Nanobody mutants against ribosomal-protein-alanine N-acetyltransferase

Target, ribosomal-protein-alanine N-acetyltransferase: MSRCHGNDAKIREASVNDIDEVYLIERLSFHEQEVYPKDLLKFYLSIAPKTFLVAEVGGKIVGYVIAVIRRGYIGHIVSIAVNPSFRGKGFGKLLMIKIEETLKILGCAVLRLEVKKTNIVARNLYLKIGFVEAYEVPNYYFNGCDAIVMFKLLPECRQTLV

Starting nanobody, numbered sequentially along the chain: QVQLAESGGGLVQAGGSLRLSCAASGRTSSIEILGWFRQAPGKERDFVAGILVDDDTTYYADSVKGRFTITRDNYKNTLYLQMDSLKPEDTAVYYCKGFYRPGNYPGLGEVWGQGTLVTVSS

All structures and outcomes here are model predictions, and none is an experimental measurement.

Mutant 1. The binder with I33V is predicted to be a far weaker hit than the starting sequence, our first reference. In CDR1, I33 rests against target F43. Valine is only one carbon smaller, yet the model can no longer place the binder reliably, which suggests that this contact needs the reach of isoleucine. I33 stays.

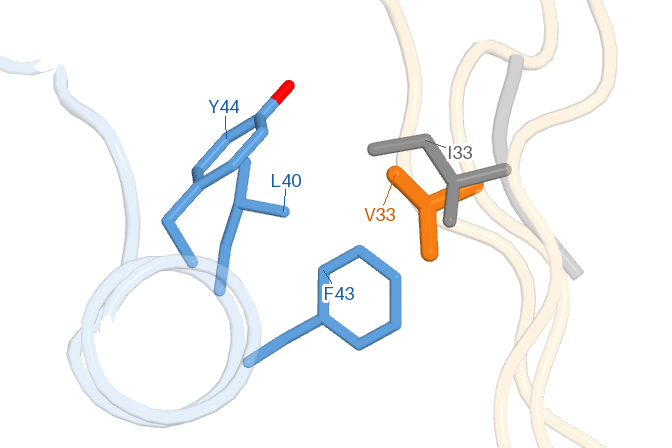
I33V near target L40, F43 and Y44, with the old side chain in gray, the new one in orange and target residues in blue. The close-ups each come from a single predicted structure, whose polar contacts are dashed; the text follows the consensus of the predictions, so the two can differ.

Mutant 2. The E110S variant is predicted to bind the target better. In CDR3, E110 touches target P37 but holds its negative charge close to target D39. Serine gives up the P37 contact and hydrogen-bonds to D39, so the gain plausibly comes from trading repulsion for a polar partnership. Binder P102 and P106 also pick up contacts with target Y36 and Q33, respectively. This mutant becomes the reference.

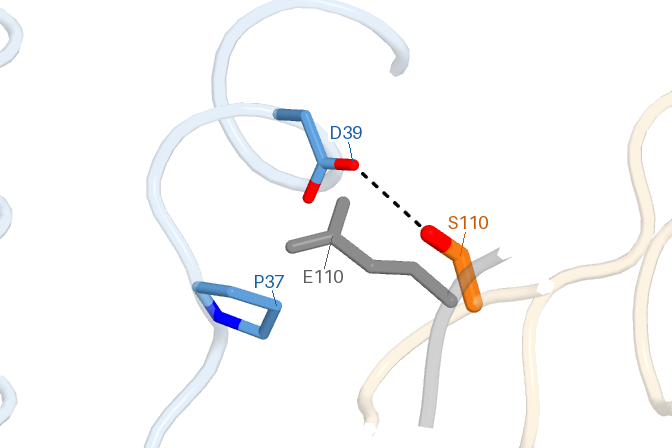
E110S with target P37 and D39.

Mutant 3. Per the model, combining F99W, G107P and G109E in CDR3 probably enhances recognition of the target. W99 keeps the phenylalanine's contacts with target D39, L40 and F43 and adds a hydrogen bond to D39, for which its indole NH is a natural donor. P107 lies against target Q33 and E34, where glycine had no stable partner. G109 only grazed target P37, and E109 makes no lasting contact.

The pose shifts, and the P102 and P106 contacts gained in mutant 2 disappear. The new hydrogen bond and a stiffer loop may both help, but the contributions cannot be separated. All three mutations join E110S in the reference.

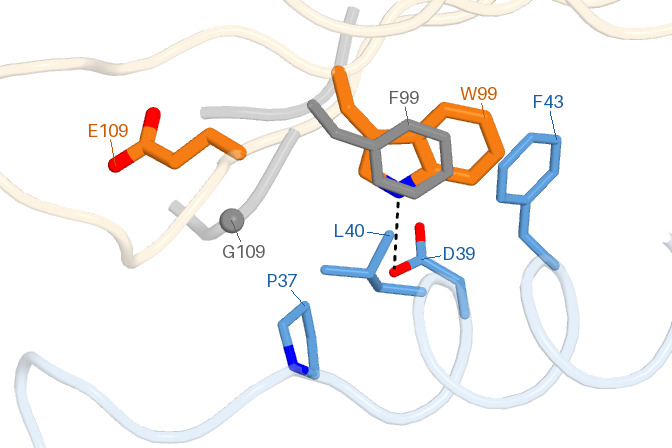
F99W and G109E with target P37, D39, L40 and F43.

Mutant 4. If the binder is given P106A, it will likely bind the target about as before. In CDR3, P106 now leans on target Y141, whereas alanine just brushes Q33. Binder Y105 gains a contact with target G144, while in CDR2, L52 loses its contact with target R70, and D55 and T57 lose interactions with target R71. The contacts do not explain why these losses cost so little. The reference keeps P106.

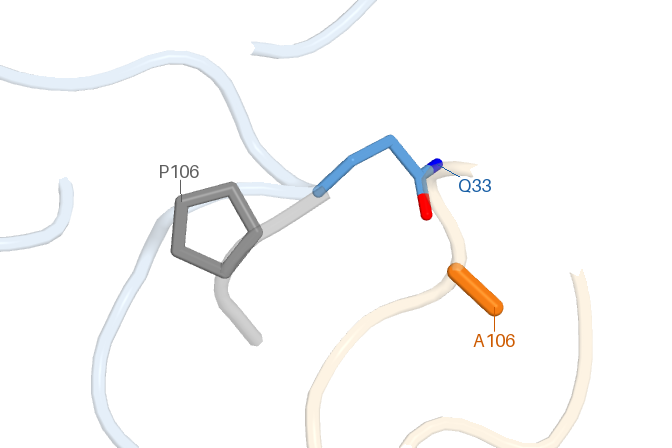
P106A near target Q33, with the old binder superimposed on the new pose.

Mutant 5. With the reference as the baseline, L52F keeps predicted affinity about level. In CDR2, L52 touches target R70, and the larger phenylalanine also reaches target I47 and V68. There appears to be room for a ring, but the added nonpolar contact brings no clear benefit. L52 stays.

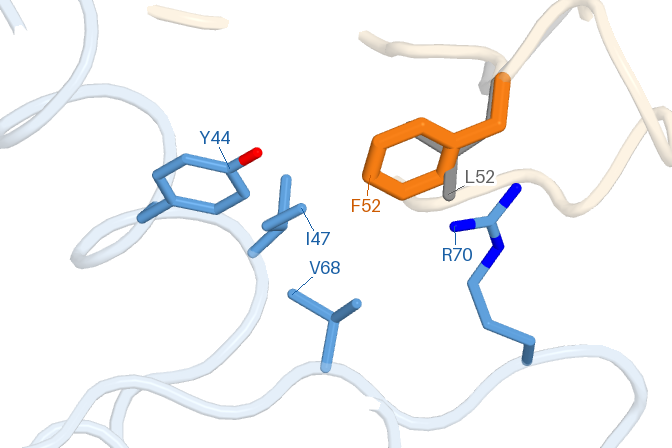
L52F with target Y44, I47, V68 and R70.

Mutant 6. The binder with G103Y is modelled as a hit comparable to the reference. Neither residue at this CDR3 position engages the target steadily, which probably explains why so large a change is tolerated. Binder L108 gains a contact with target L40, to no evident advantage. The mutation is not carried forward.

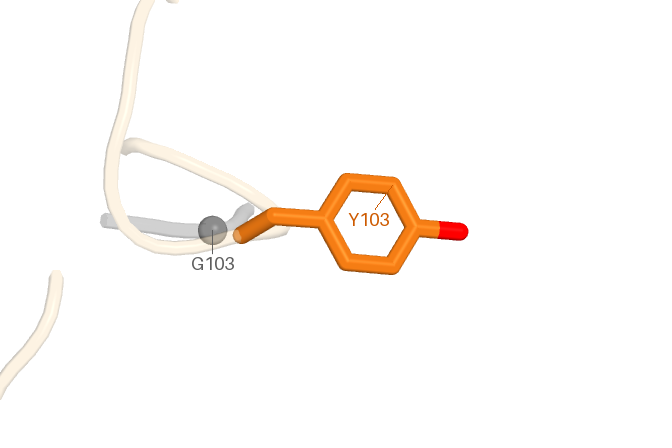
G103Y, with no target residue near enough to be drawn.

Mutant 7. The W99L variant is predicted to bind the target far worse. In the reference, this CDR3 tryptophan covers target D39, L40 and F43 and hydrogen-bonds to D39. With leucine, no dependable binding arrangement emerges. Phenylalanine supported a pose in earlier designs without that hydrogen bond, so the missing aromatic surface is a likely cause. W99 stays.

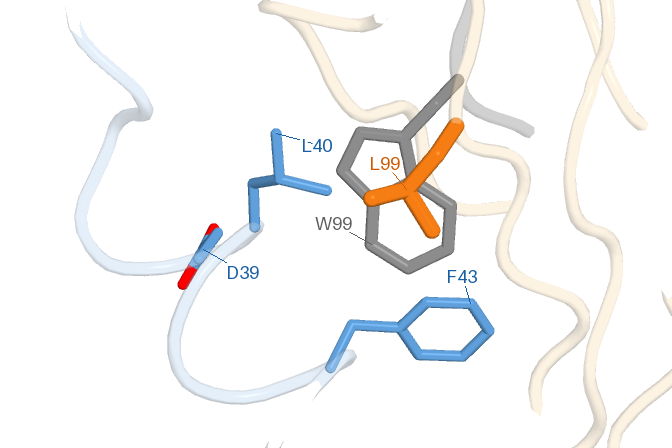
W99L with target D39, L40 and F43.

Mutant 8. Per the model, T57S, G103Y and Y105G together probably leave recognition of the target intact. In CDR2, S57 still touches target R70 but lacks the threonine's hydrogen bond to the R71 backbone. Binder D55 moves its packing from target R71 to R70, and L52 loses contact with R70. In CDR3, Y103 again finds no steady partner, and G105 only skims target Q33 and F142, where tyrosine sat against F142. The Y105 ring and the T57 hydrogen bond seem dispensable in this combination. The reference is unchanged.

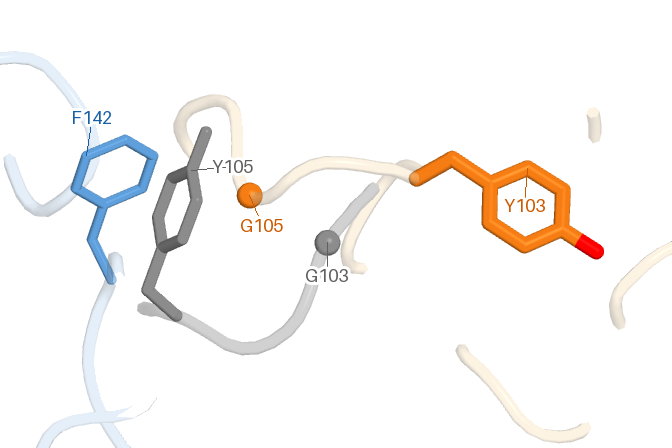
Y105G and G103Y with target F142, the old binder overlaid on the new pose.

Mutant 9. If the binder is given Y59P, it will likely bind the target much worse. In CDR2, Y59 lies against target I47 and hydrogen-bonds to the backbone of target I69. Proline has neither the aromatic ring nor the hydroxyl and may distort the binder's backbone. The modelled complex is too uncertain to distinguish these explanations. Y59 stays.

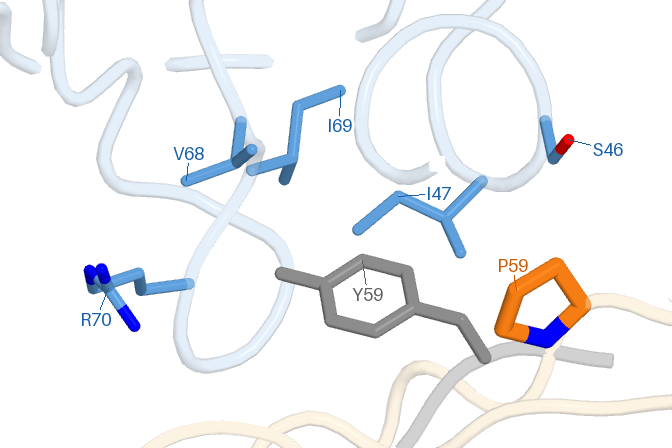
Y59P with target S46, I47, V68, I69 and R70.

Mutant 10. Relative to the reference, the combination of L52A, D54R and T57V sharply lowers predicted affinity. All three original CDR2 residues engage target R70, D54 through a salt bridge, and T57 also bonds to the backbone of target R71. The mutant yields no trustworthy pose. Placing a positive charge beside R70 is a plausible cause, although the shortened side chain at 52 and the lost hydroxyl at 57 could contribute. None is kept.

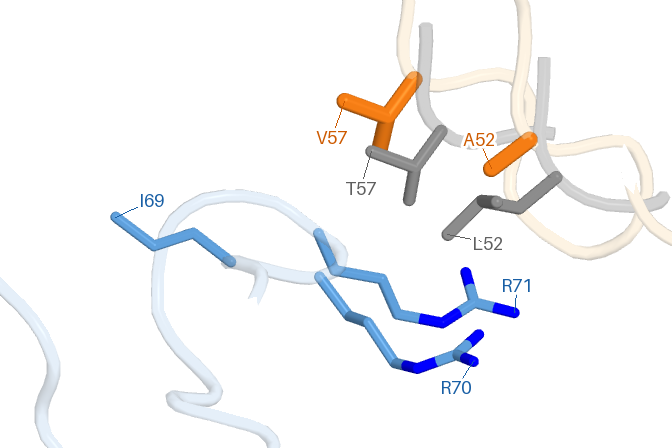
T57V and L52A with target I69, R70 and R71.

Mutant 11. The binder with T57D, Y59F and S110H is predicted to be a far weaker hit than the reference. Each replaced residue makes a hydrogen bond to the target: T57 to the R71 backbone, Y59 to the I69 backbone and S110 to D39. The model cannot settle on a placement for the mutant, and this result alone does not show which mutation is responsible. The reference stands.

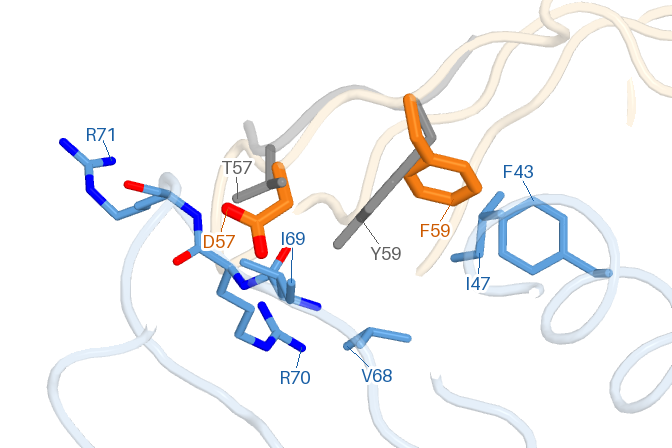
Y59F and T57D with target F43, I47, V68, I69, R70 and R71, the variant overlaid on the earlier design's pose.

Mutant 12. The variant carrying I33L, L52F and Y105R is expected to bind the target far worse. L33 still meets target F43, R105 still meets target F142, and F52 reaches target I47, V68 and R70 as in mutant 5. Binder W99, however, loses its packing against target D39. Since L52F alone is neutral and Y105 is replaceable in mutant 8, the altered branching at 33 is a suspect, though it is not isolated here. All three are dropped.

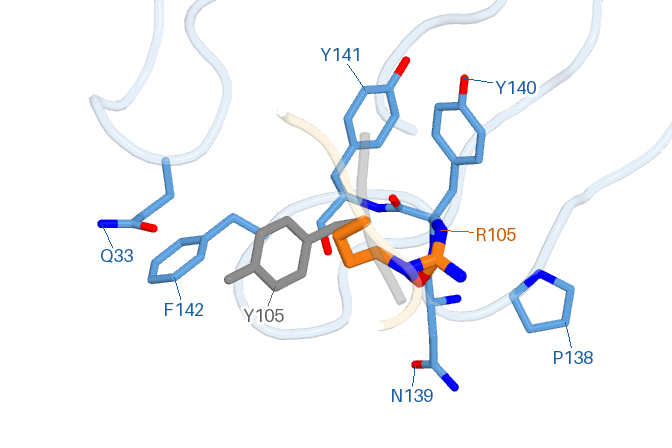
Y105R with target Q33, P138, N139, Y140, Y141 and F142.

Mutant 13. Per the model, S110H alone probably impairs recognition of the target severely. Histidine retains a hydrogen bond to target D39 and also presses against it, while across the interface binder D55 and T57 lose packing against target R71 and R70, respectively. A hydrogen bond at 110 is apparently not enough, and the bulkier ring may disturb how the binder sits. This mutation could also account for much of the loss in mutant 11. S110 stays.

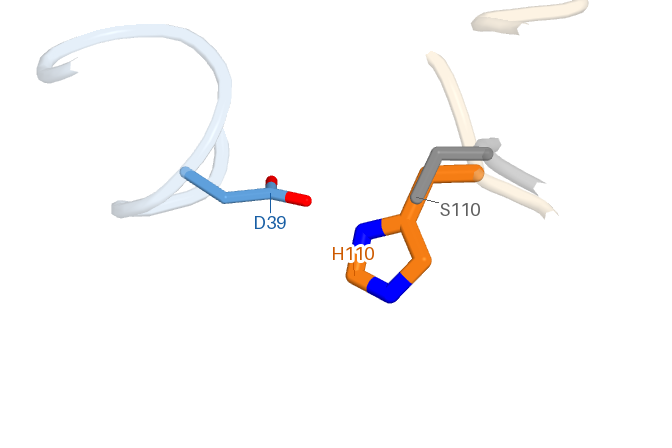
S110H with target D39.

Mutant 14. Given I33F, the binder will likely bind the target far worse. Phenylalanine extends this CDR1 contact from target F43 to L40 and Y44, but binder W99 again loses its packing against target D39. Together with the valine and leucine results, this suggests that position 33 needs a particular shape, one that reaches F43 without disturbing W99. I33 stays.

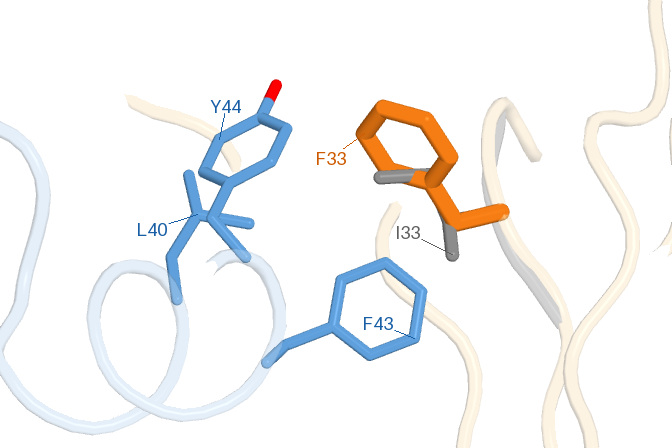
I33F with target L40, F43 and Y44.

Mutant 15. Measured against the reference in the model, P106G keeps predicted affinity near baseline. The proline's contact with target Y141 gives way to glancing contacts with target Q33 and F142. As with alanine, removing the ring seems to cost little. The reference is retained.

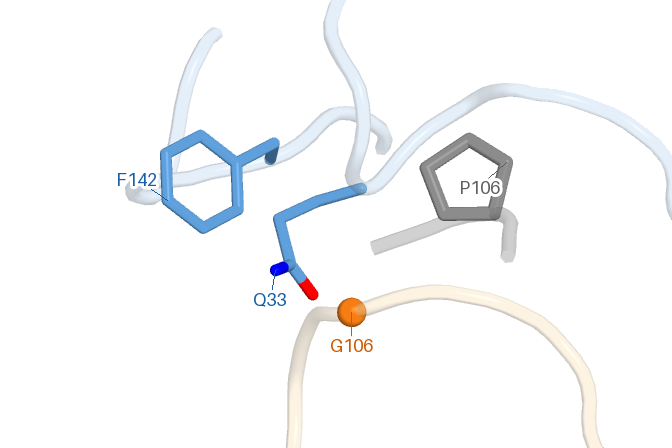
P106G with target Q33 and F142, the old binder superimposed on the new pose.

The best design overall is mutant 3, carrying F99W, G107P, G109E and E110S. It is predicted to bind far better than the starting nanobody, and its interface is modelled with confidence.

Final sequence: QVQLAESGGGLVQAGGSLRLSCAASGRTSSIEILGWFRQAPGKERDFVAGILVDDDTTYYADSVKGRFTITRDNYKNTLYLQMDSLKPEDTAVYYCKGWYRPGNYPPLESVWGQGTLVTVSS

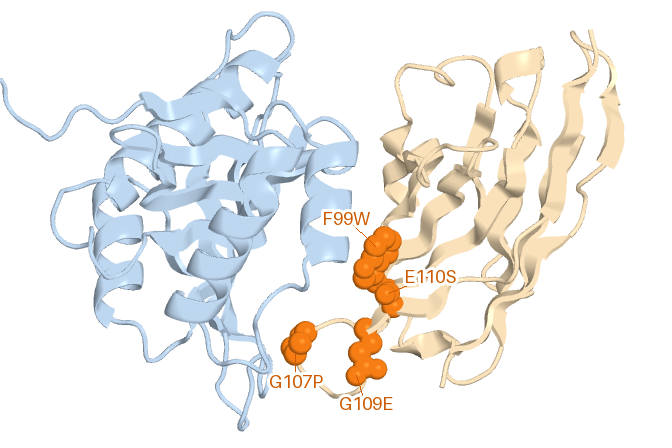
The whole final complex, with the target in pale blue, the binder in pale orange and side chains that differ from the start as orange spheres.

The predictions favor a binder that fits closely against the target's helical surface from D39 to I47. On the binder, this means isoleucine at 33 against target F43 and a broad aromatic at 99, tryptophan in the best design. Framework F47, never varied, covers target F43, S46 and I47. Target D39 is met by a salt bridge from binder K97 and hydrogen bonds from W99 and S110, with small, neutral serine preferred at 110 over glutamate or histidine.

Beside this patch, the favored design keeps binder Y59 spanning target I47 and the I69 backbone, and acidic D54 and D55 paired with target R70. Binder P107 adds contact with target Q33 and E34, though its individual value is unknown. Positions 103, 105 and 106 appear more forgiving, and 52 accepts leucine or phenylalanine. The predictions argue against resizing 33, leucine at 99, proline at 59, bulk or negative charge at 110 and, less certainly, positive charge facing target R70. Extra contacts alone do not reliably improve predicted binding, particularly when they come at the expense of existing ones.